Side-chain choices in a minibinder against ribosomal protein bS6

The target is small ribosomal subunit protein bS6 from Chloroflexota: MREYEVVVIVQPDLDDTAFADVVGRISGWIKDSGGEVSKTDVWGKRQLAYPIRKYNEGQYFLMNVKMAPTFGTELDRNLRFLEPVIRYMLVAK

The starting minibinder has 94 residues: SKRKERMRQLRRNIDELIEAAETGRPIRTYTFGLEEFKEDKKKNIDKFIDRTEKEKDLKDKAAKILGILYDAYNILTKEQIKRLKELAIEVFSQ

Structure prediction before any mutation:
Amino acid sequence: MREYEVVVIVQPDLDDTAFADVVGRISGWIKDSGGEVSKTDVWGKRQLAYPIRKYNEGQYFLMNVKMAPTFGTELDRNLRFLEPVIRYMLVAK
Amino acid sequence: SKRKERMRQLRRNIDELIEAAETGRPIRTYTFGLEEFKEDKKKNIDKFIDRTEKEKDLKDKAAKILGILYDAYNILTKEQIKRLKELAIEVFSQ
Repeated sequence: MREYEVVVIVQPDLDDTAFADVVGRISGWIKDSGGEVSKTDVWGKRQLAYPIRKYNEGQYFLMNVKMAPTFGTELDRNLRFLEPVIRYMLVAK
Repeated sequence: SKRKERMRQLRRNIDELIEAAETGRPIRTYTFGLEEFKEDKKKNIDKFIDRTEKEKDLKDKAAKILGILYDAYNILTKEQIKRLKELAIEVFSQ
């Protein structure tokens, strides 16, 4: 297991329940892989430097996670099918 | 304080992306929508940096720096990297 920071940008038009579902699904995938989520930090809506999918804002959150380095490919696949996510970045600590 | 801790997290993420941009070193980054960074958007990176310079809210400014680096770190010119690095120093020196 290695530590990562995951930065996720979600489309701005999700209500609080839908946003929490996105966070919960990502957390669940990491936990189901044998990893853990030690921190989730919600930044809220921020103006984007440029439009993404015609959105000028995005909802940002950051997770501190431990997961197997080999899980990164599966996490990427899962995130690609989670439509409200418009960007994410996985950064090794 | 909580504000200082959030700024330290932003700093670490921005510093890692700046280092990757400067050295050409790969990081484990997965992004959607790099196709939206088409040729005409590449021409607008300086405009995006200009908008970031004018941003008055420190957290929004840091988020914009991160967003540009997040999508474009592997295609930035040396001059663009220098501008983003100077902006990061400005934000995190306060």

The site centers on the target's β-sheet, which offers nonpolar and aromatic side chains such as Ile9, Trp43, Tyr60 and Met89 among charged ones such as Asp41, Arg46 and Arg87. Target loops carrying Tyr50, Arg53 and Glu83 border it, along with a helix carrying Arg80.

All structures and binding effects here are computed, not measured. Each variant is built on and compared with the reference, meaning the best design so far. Residues belong to the binder unless assigned to the target.

1. Arg51Leu replaces a charged side chain in helix 2 with a nonpolar one. The starting design has no reliable bound pose, so Arg51 has no assignable contacts. Predicted binding stays about where it was. The variant cannot be placed reliably either, and the start remains the reference.

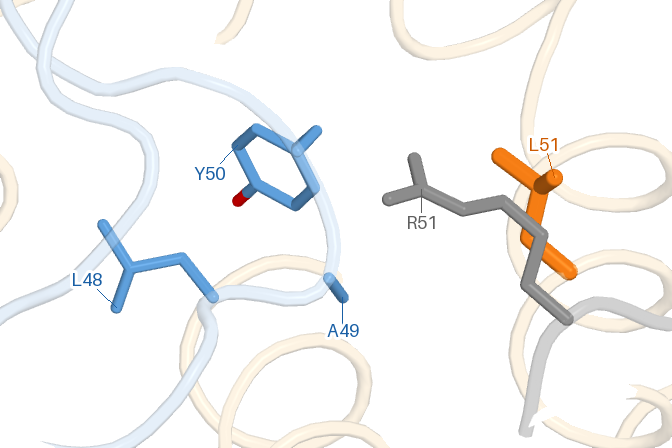
Arg51Leu with target Leu48, Ala49 and Tyr50, showing the old side chain in gray, the new one in orange and target residues in blue. These views use one predicted model apiece and draw its polar contacts as dashes; the text goes by what most predictions agree on, which may be fewer bonds.

2. Asp71Tyr puts an aromatic ring in place of a helix 3 carboxylate whose partners are likewise unknown. It is expected to make the design a looser binder than the reference. With the pose still uncertain, no contact can explain the loss, and Asp71 stays.

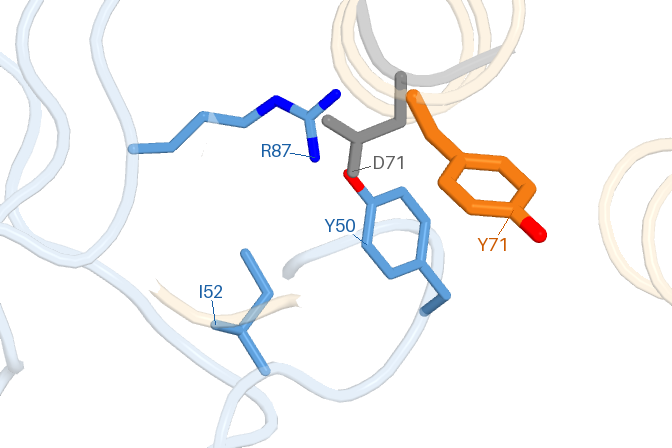
Asp71Tyr with target Tyr50, Ile52 and Arg87.

3. Phe37Val shrinks a hydrophobic side chain in helix 2, again with no known contacts. The variant is predicted to bind less strongly and is set aside. There is no dependable pose from which to read a reason.

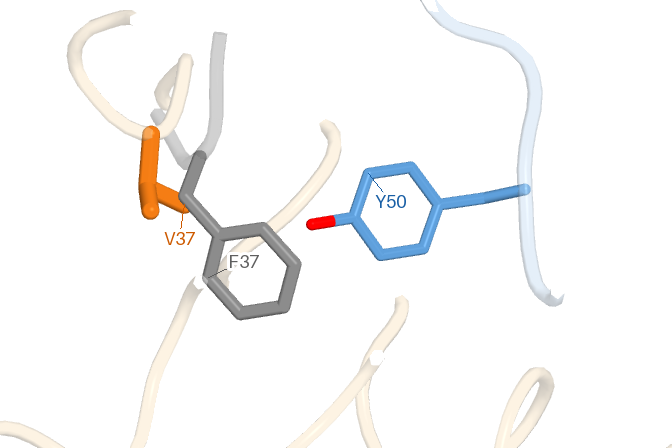
Phe37Val with target Tyr50.

4. Leu17Phe+Phe48Ser enlarges a side chain in helix 1 and removes a ring from helix 2, neither with defined partners. When the pair is modeled, the complex is destabilized. The pose remains unresolved and the two effects cannot be separated, so neither substitution is kept.

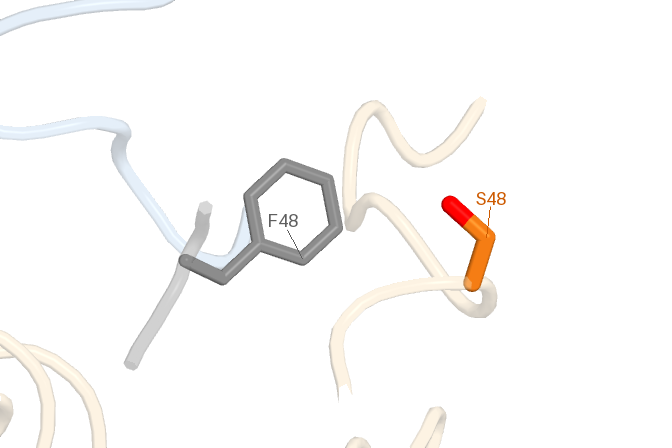
Phe48Ser, with the old binder overlaid on the new pose and no target residue near enough to draw.

5. Phe32Lys+Tyr70Met replaces two aromatics of unknown contacts, one in the loop after strand 1 and one in helix 3. This one is a keeper: it is predicted to bind far better and becomes the reference. A defined pose now appears. Lys32 hydrogen-bonds to the backbone of target Arg80, Leu82, Glu83 and Val85 and pairs its own backbone with target Ile86, although it lies near the like-charged target Arg53. Met70 rests against target Ile9, Arg87, Tyr88 and Met89. Lysine plausibly satisfies backbone carbonyls that phenylalanine cannot, while flexible methionine may fit the sheet better than a rigid ring. The gain belongs to the pair.

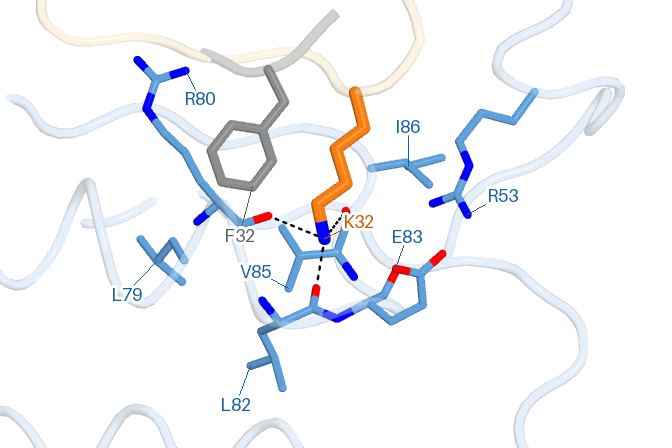
Phe32Lys with target Arg53, Arg80, Leu82, Glu83, Val85 and Ile86.

6. Thr31Arg+Lys32Phe changes Thr31 in strand 1, which lies against target Ile52 and Arg87, and returns the backbone-binding Lys32 to phenylalanine. The pair weakens predicted binding and is dropped. Arg31 only grazes target Arg80 and Tyr88, and Phe32 retains just a contact with target Arg80. New hydrogen bonds elsewhere, including Gln9 to target Asn64, evidently do not compensate. This fits a need for a hydrogen-bond donor at 32, though Arg31 may share the blame.

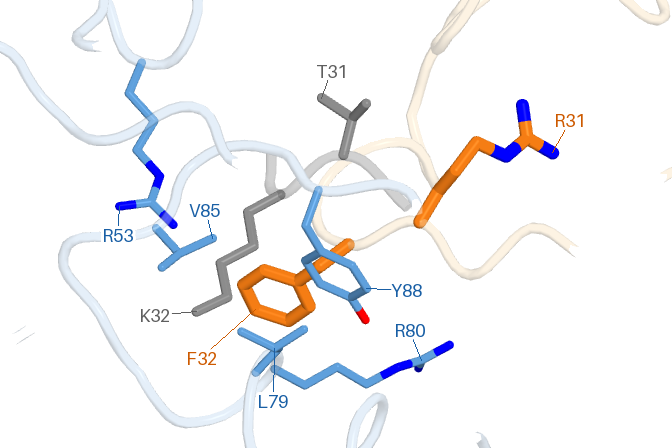
Thr31Arg+Lys32Phe with target Arg53, Arg80, Val85 and Tyr88, the old binder overlaid on the new pose.

7. Lys59Glu reverses the charge of a helix 3 residue that sits against target Arg46. Predicted binding goes up, and this becomes the reference. Glu59 keeps the contact and forms a salt bridge there, so turning repulsion into attraction is the likely reason. Other contacts shift too: Arg6 loses its salt bridge to target Asp41 and approaches target Arg46, while Gln9 gains a hydrogen bond to that aspartate.

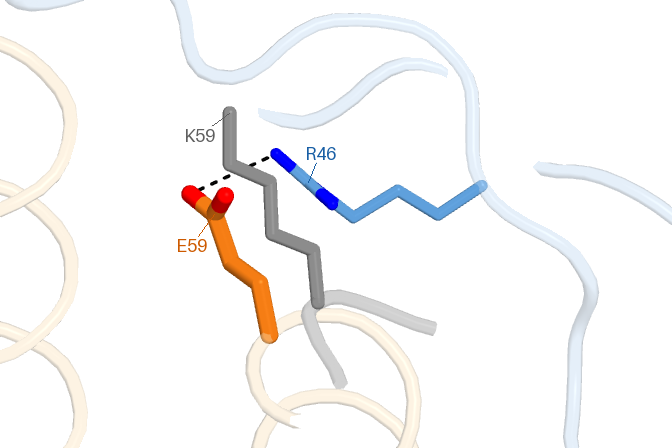
Lys59Glu with target Arg46.

8. Glu5Arg reverses a charge in helix 1, where Glu5 forms a salt bridge with target Lys39 but lies close to target Asp41. The predicted result is neither a tighter nor a looser binder, and Glu5 stays. Arg5 bridges to the aspartate and now crowds the lysine. Beside two opposite charges, the reversal seems merely to exchange one attraction and repulsion for another.

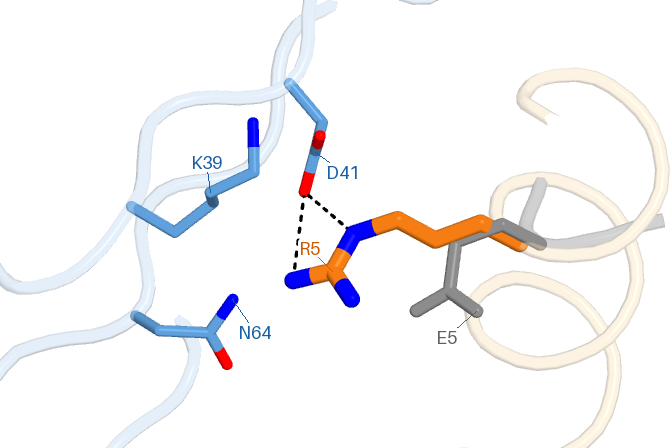
Glu5Arg with target Lys39, Asp41 and Asn64.

9. Tyr30Trp+Gly67Ser enlarges two residues. Tyr30 in strand 1 contacts target Arg80 and pairs backbones with target Tyr88, while Gly67 in helix 3 just brushes target Tyr50 and Arg87. The variant is expected to bind less strongly and is not kept. Trp30 preserves the pairing, touches more of the target and hydrogen-bonds to target Asp76, and Ser67 bonds to target Arg87. Arg28 does lose a hydrogen bond to target Thr73, but the contacts do not clearly explain the decline.

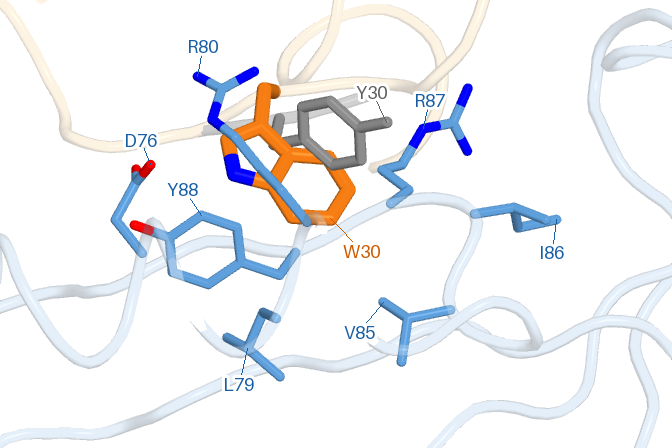
Tyr30Trp with target Asp76, Leu79, Arg80, Val85, Arg87 and Tyr88.

10. Phe48Glu+Asp60Lys alters Phe48 in helix 2, which leans on target Tyr50, and Asp60 in helix 3, which forms a salt bridge with target Arg46. The modeled complex is strongly destabilized, so the reference stands. Glu48 hardly reaches target Ala49 and Tyr50, Lys60 finds no steady partner, and Gln9 loses its hydrogen bonds to target Asp41 and Trp43. Losing either the aromatic contact or the ion pair could be costly, and their shares are unknown.

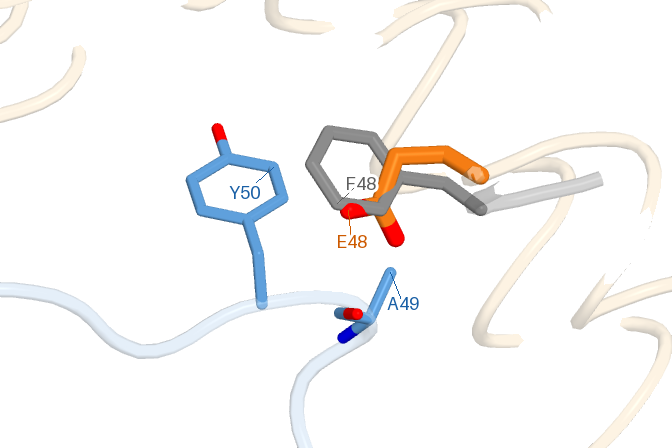
Phe48Glu with target Ala49 and Tyr50.

11. Lys41Tyr+Asp71Tyr changes two neighbors of target Tyr50. Lys41 in helix 2 lies against it, while Asp71 hydrogen-bonds to it and forms a salt bridge with target Arg87. This one is a drop, with far worse predicted binding. Tyr41 keeps its contact and adds a hydrogen bond to the backbone of target Pro51, but Tyr71 merely skims target Arg87. Losing the aspartate's polar contacts is the likelier cause, since Asp71Tyr alone also hurts in variant 2, albeit on a different background.

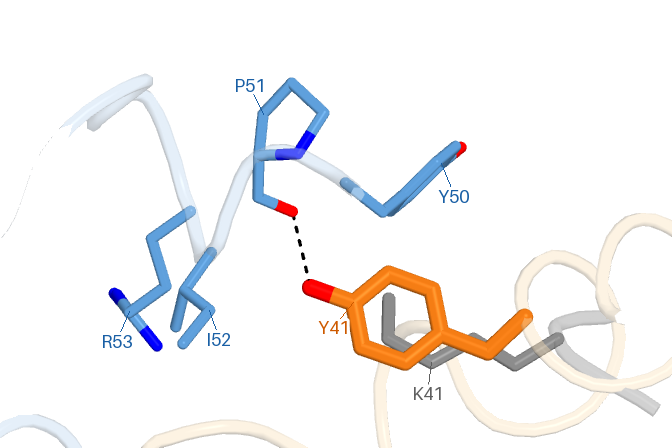
Lys41Tyr with target Tyr50, Pro51, Ile52 and Arg53.

12. Glu16Gln neutralizes a helix 1 residue that touches target Val91. It has essentially no effect on predicted binding and is not carried forward. Gln16 makes the same contact, suggesting that the charge matters little here.

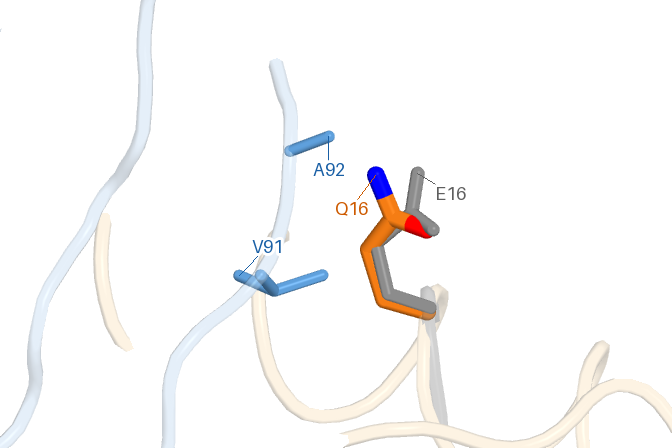
Glu16Gln with target Val91 and Ala92.

13. Lys41Leu+Ala63Ile replaces the lysine beside target Tyr50 and a helix 3 alanine that scarcely reaches target Arg46 and Tyr60. Predicted binding goes up, making this the reference. Leu41 stays against target Tyr50, and Ile63 nestles among target Trp43, Arg46 and Tyr60. Phe37 also comes onto target Tyr50, and Glu36 gains a salt bridge with target Arg53. Better nonpolar coverage of the target's aromatic rings is a reasonable explanation, though neither substitution is tested alone.

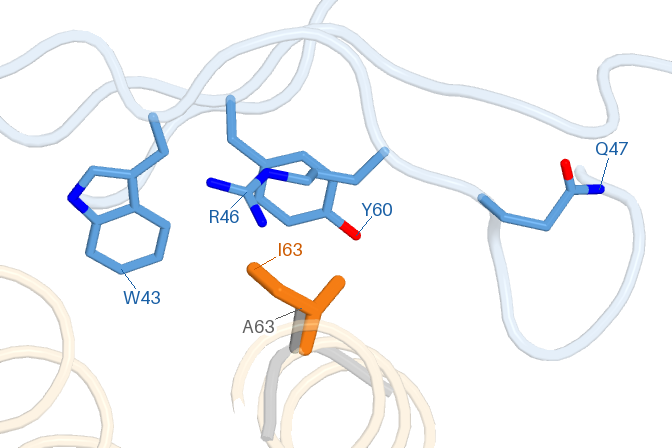
Ala63Ile with target Trp43, Arg46, Gln47 and Tyr60.

14. Arg12Pro+Met70His changes Arg12 in helix 1, which forms a salt bridge with target Glu5 near target Lys93, and Met70, which covers target Ile9, Arg87, Tyr88 and Met89. The variant is predicted to bind less strongly and is discarded. Pro12 has no lasting target contact, and His70 gains a hydrogen bond to the backbone of target Tyr88 but loses target Ile9. The missing salt bridge, proline's strain on a helix and poorer nonpolar contact could each contribute.

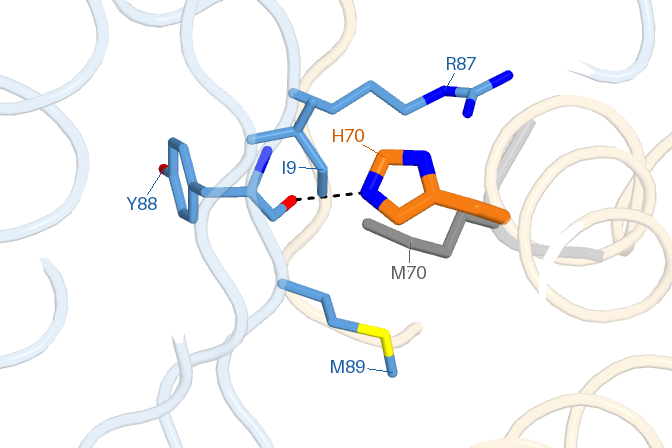
Met70His with target Ile9, Arg87, Tyr88 and Met89.

15. Lys32Glu+Asp71Ala alters two charged residues. In the reference, Lys32 binds both the backbone and carboxylate of target Glu83 and pairs with target Ile86, while Asp71 links target Tyr50 and Arg87. When modeled, the complex is greatly destabilized, and the pair is rejected. Glu32 forms a salt bridge with target Arg53 but gives up those earlier bonds, and Glu36 loses its own bridge to that arginine. Ala71 only rests against target Tyr50. A carboxylate cannot donate to backbone carbonyls and a methyl group makes no polar bonds, so both substitutions may contribute.

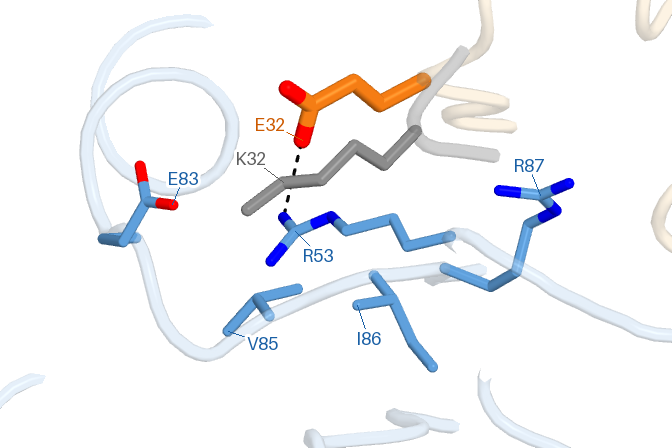
Lys32Glu with target Arg53, Glu83, Val85, Ile86 and Arg87.

16. Lys32Gln puts a neutral amide in place of the same lysine, the partner of target Glu83 and Ile86. The modeled complex is about as stable as before, so Lys32 stays. Gln32 lacks the salt bridge but hydrogen-bonds to the backbone of target Glu83 and Val85 and keeps the pairing with target Ile86. Hydrogen-bond donation therefore appears to matter more here than positive charge.

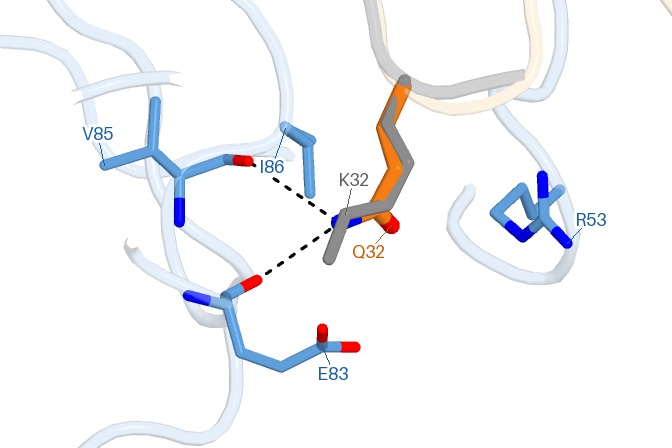
Lys32Gln with target Arg53, Glu83, Val85 and Ile86.

The best design overall is variant 13, which carries Phe32Lys+Lys41Leu+Lys59Glu+Ala63Ile+Tyr70Met. It has a well-defined modeled interface and is predicted to bind far better than the start.

Its sequence is: SKRKERMRQLRRNIDELIEAAETGRPIRTYTKGLEEFKEDLKKNIDKFIDRTEKEKDLEDKAIKILGILMDAYNILTKEQIKRLKELAIEVFSQ

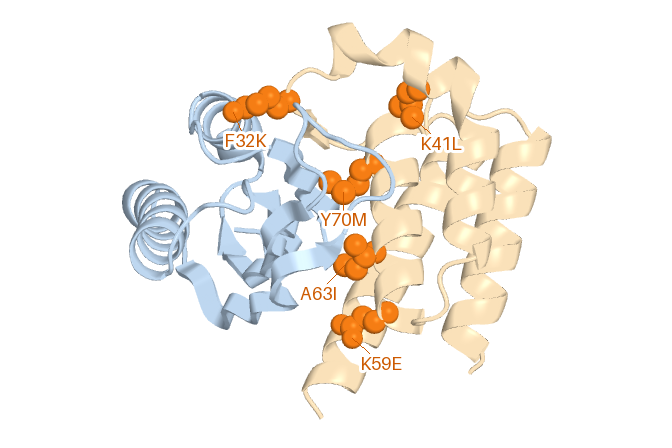
The whole final complex, with the target in pale blue, the binder in pale orange and side chains that differ from the start as orange spheres.

Against this target, the predictions favor a binder that pairs the backbone of residues 28, 30 and 32 with target Leu90, Tyr88 and Ile86, and offers a hydrogen-bond donor, lysine or glutamine, at 32. On helix 3 they favor acidic residues facing the target's arginines: Glu59 and probably Asp60 for target Arg46, and Asp71 for target Arg87 and Tyr50. The preferred nonpolar contacts are Met70 by target Ile9 and Met89, Ile63 by target Trp43 and Tyr60, and Phe37, Leu41 and Phe48 around target Tyr50, although most of that evidence comes from paired substitutions.

The predictions argue against lysine at 59, tyrosine at 71 and valine at 37. With less certainty, they also disfavor phenylalanine or glutamate at 32, lysine at 60, alanine at 71, polar residues at 48, rings at 70, proline at 12, and enlarging 30 and 67 together. Positions 5 and 16 tolerate the charge changes tried.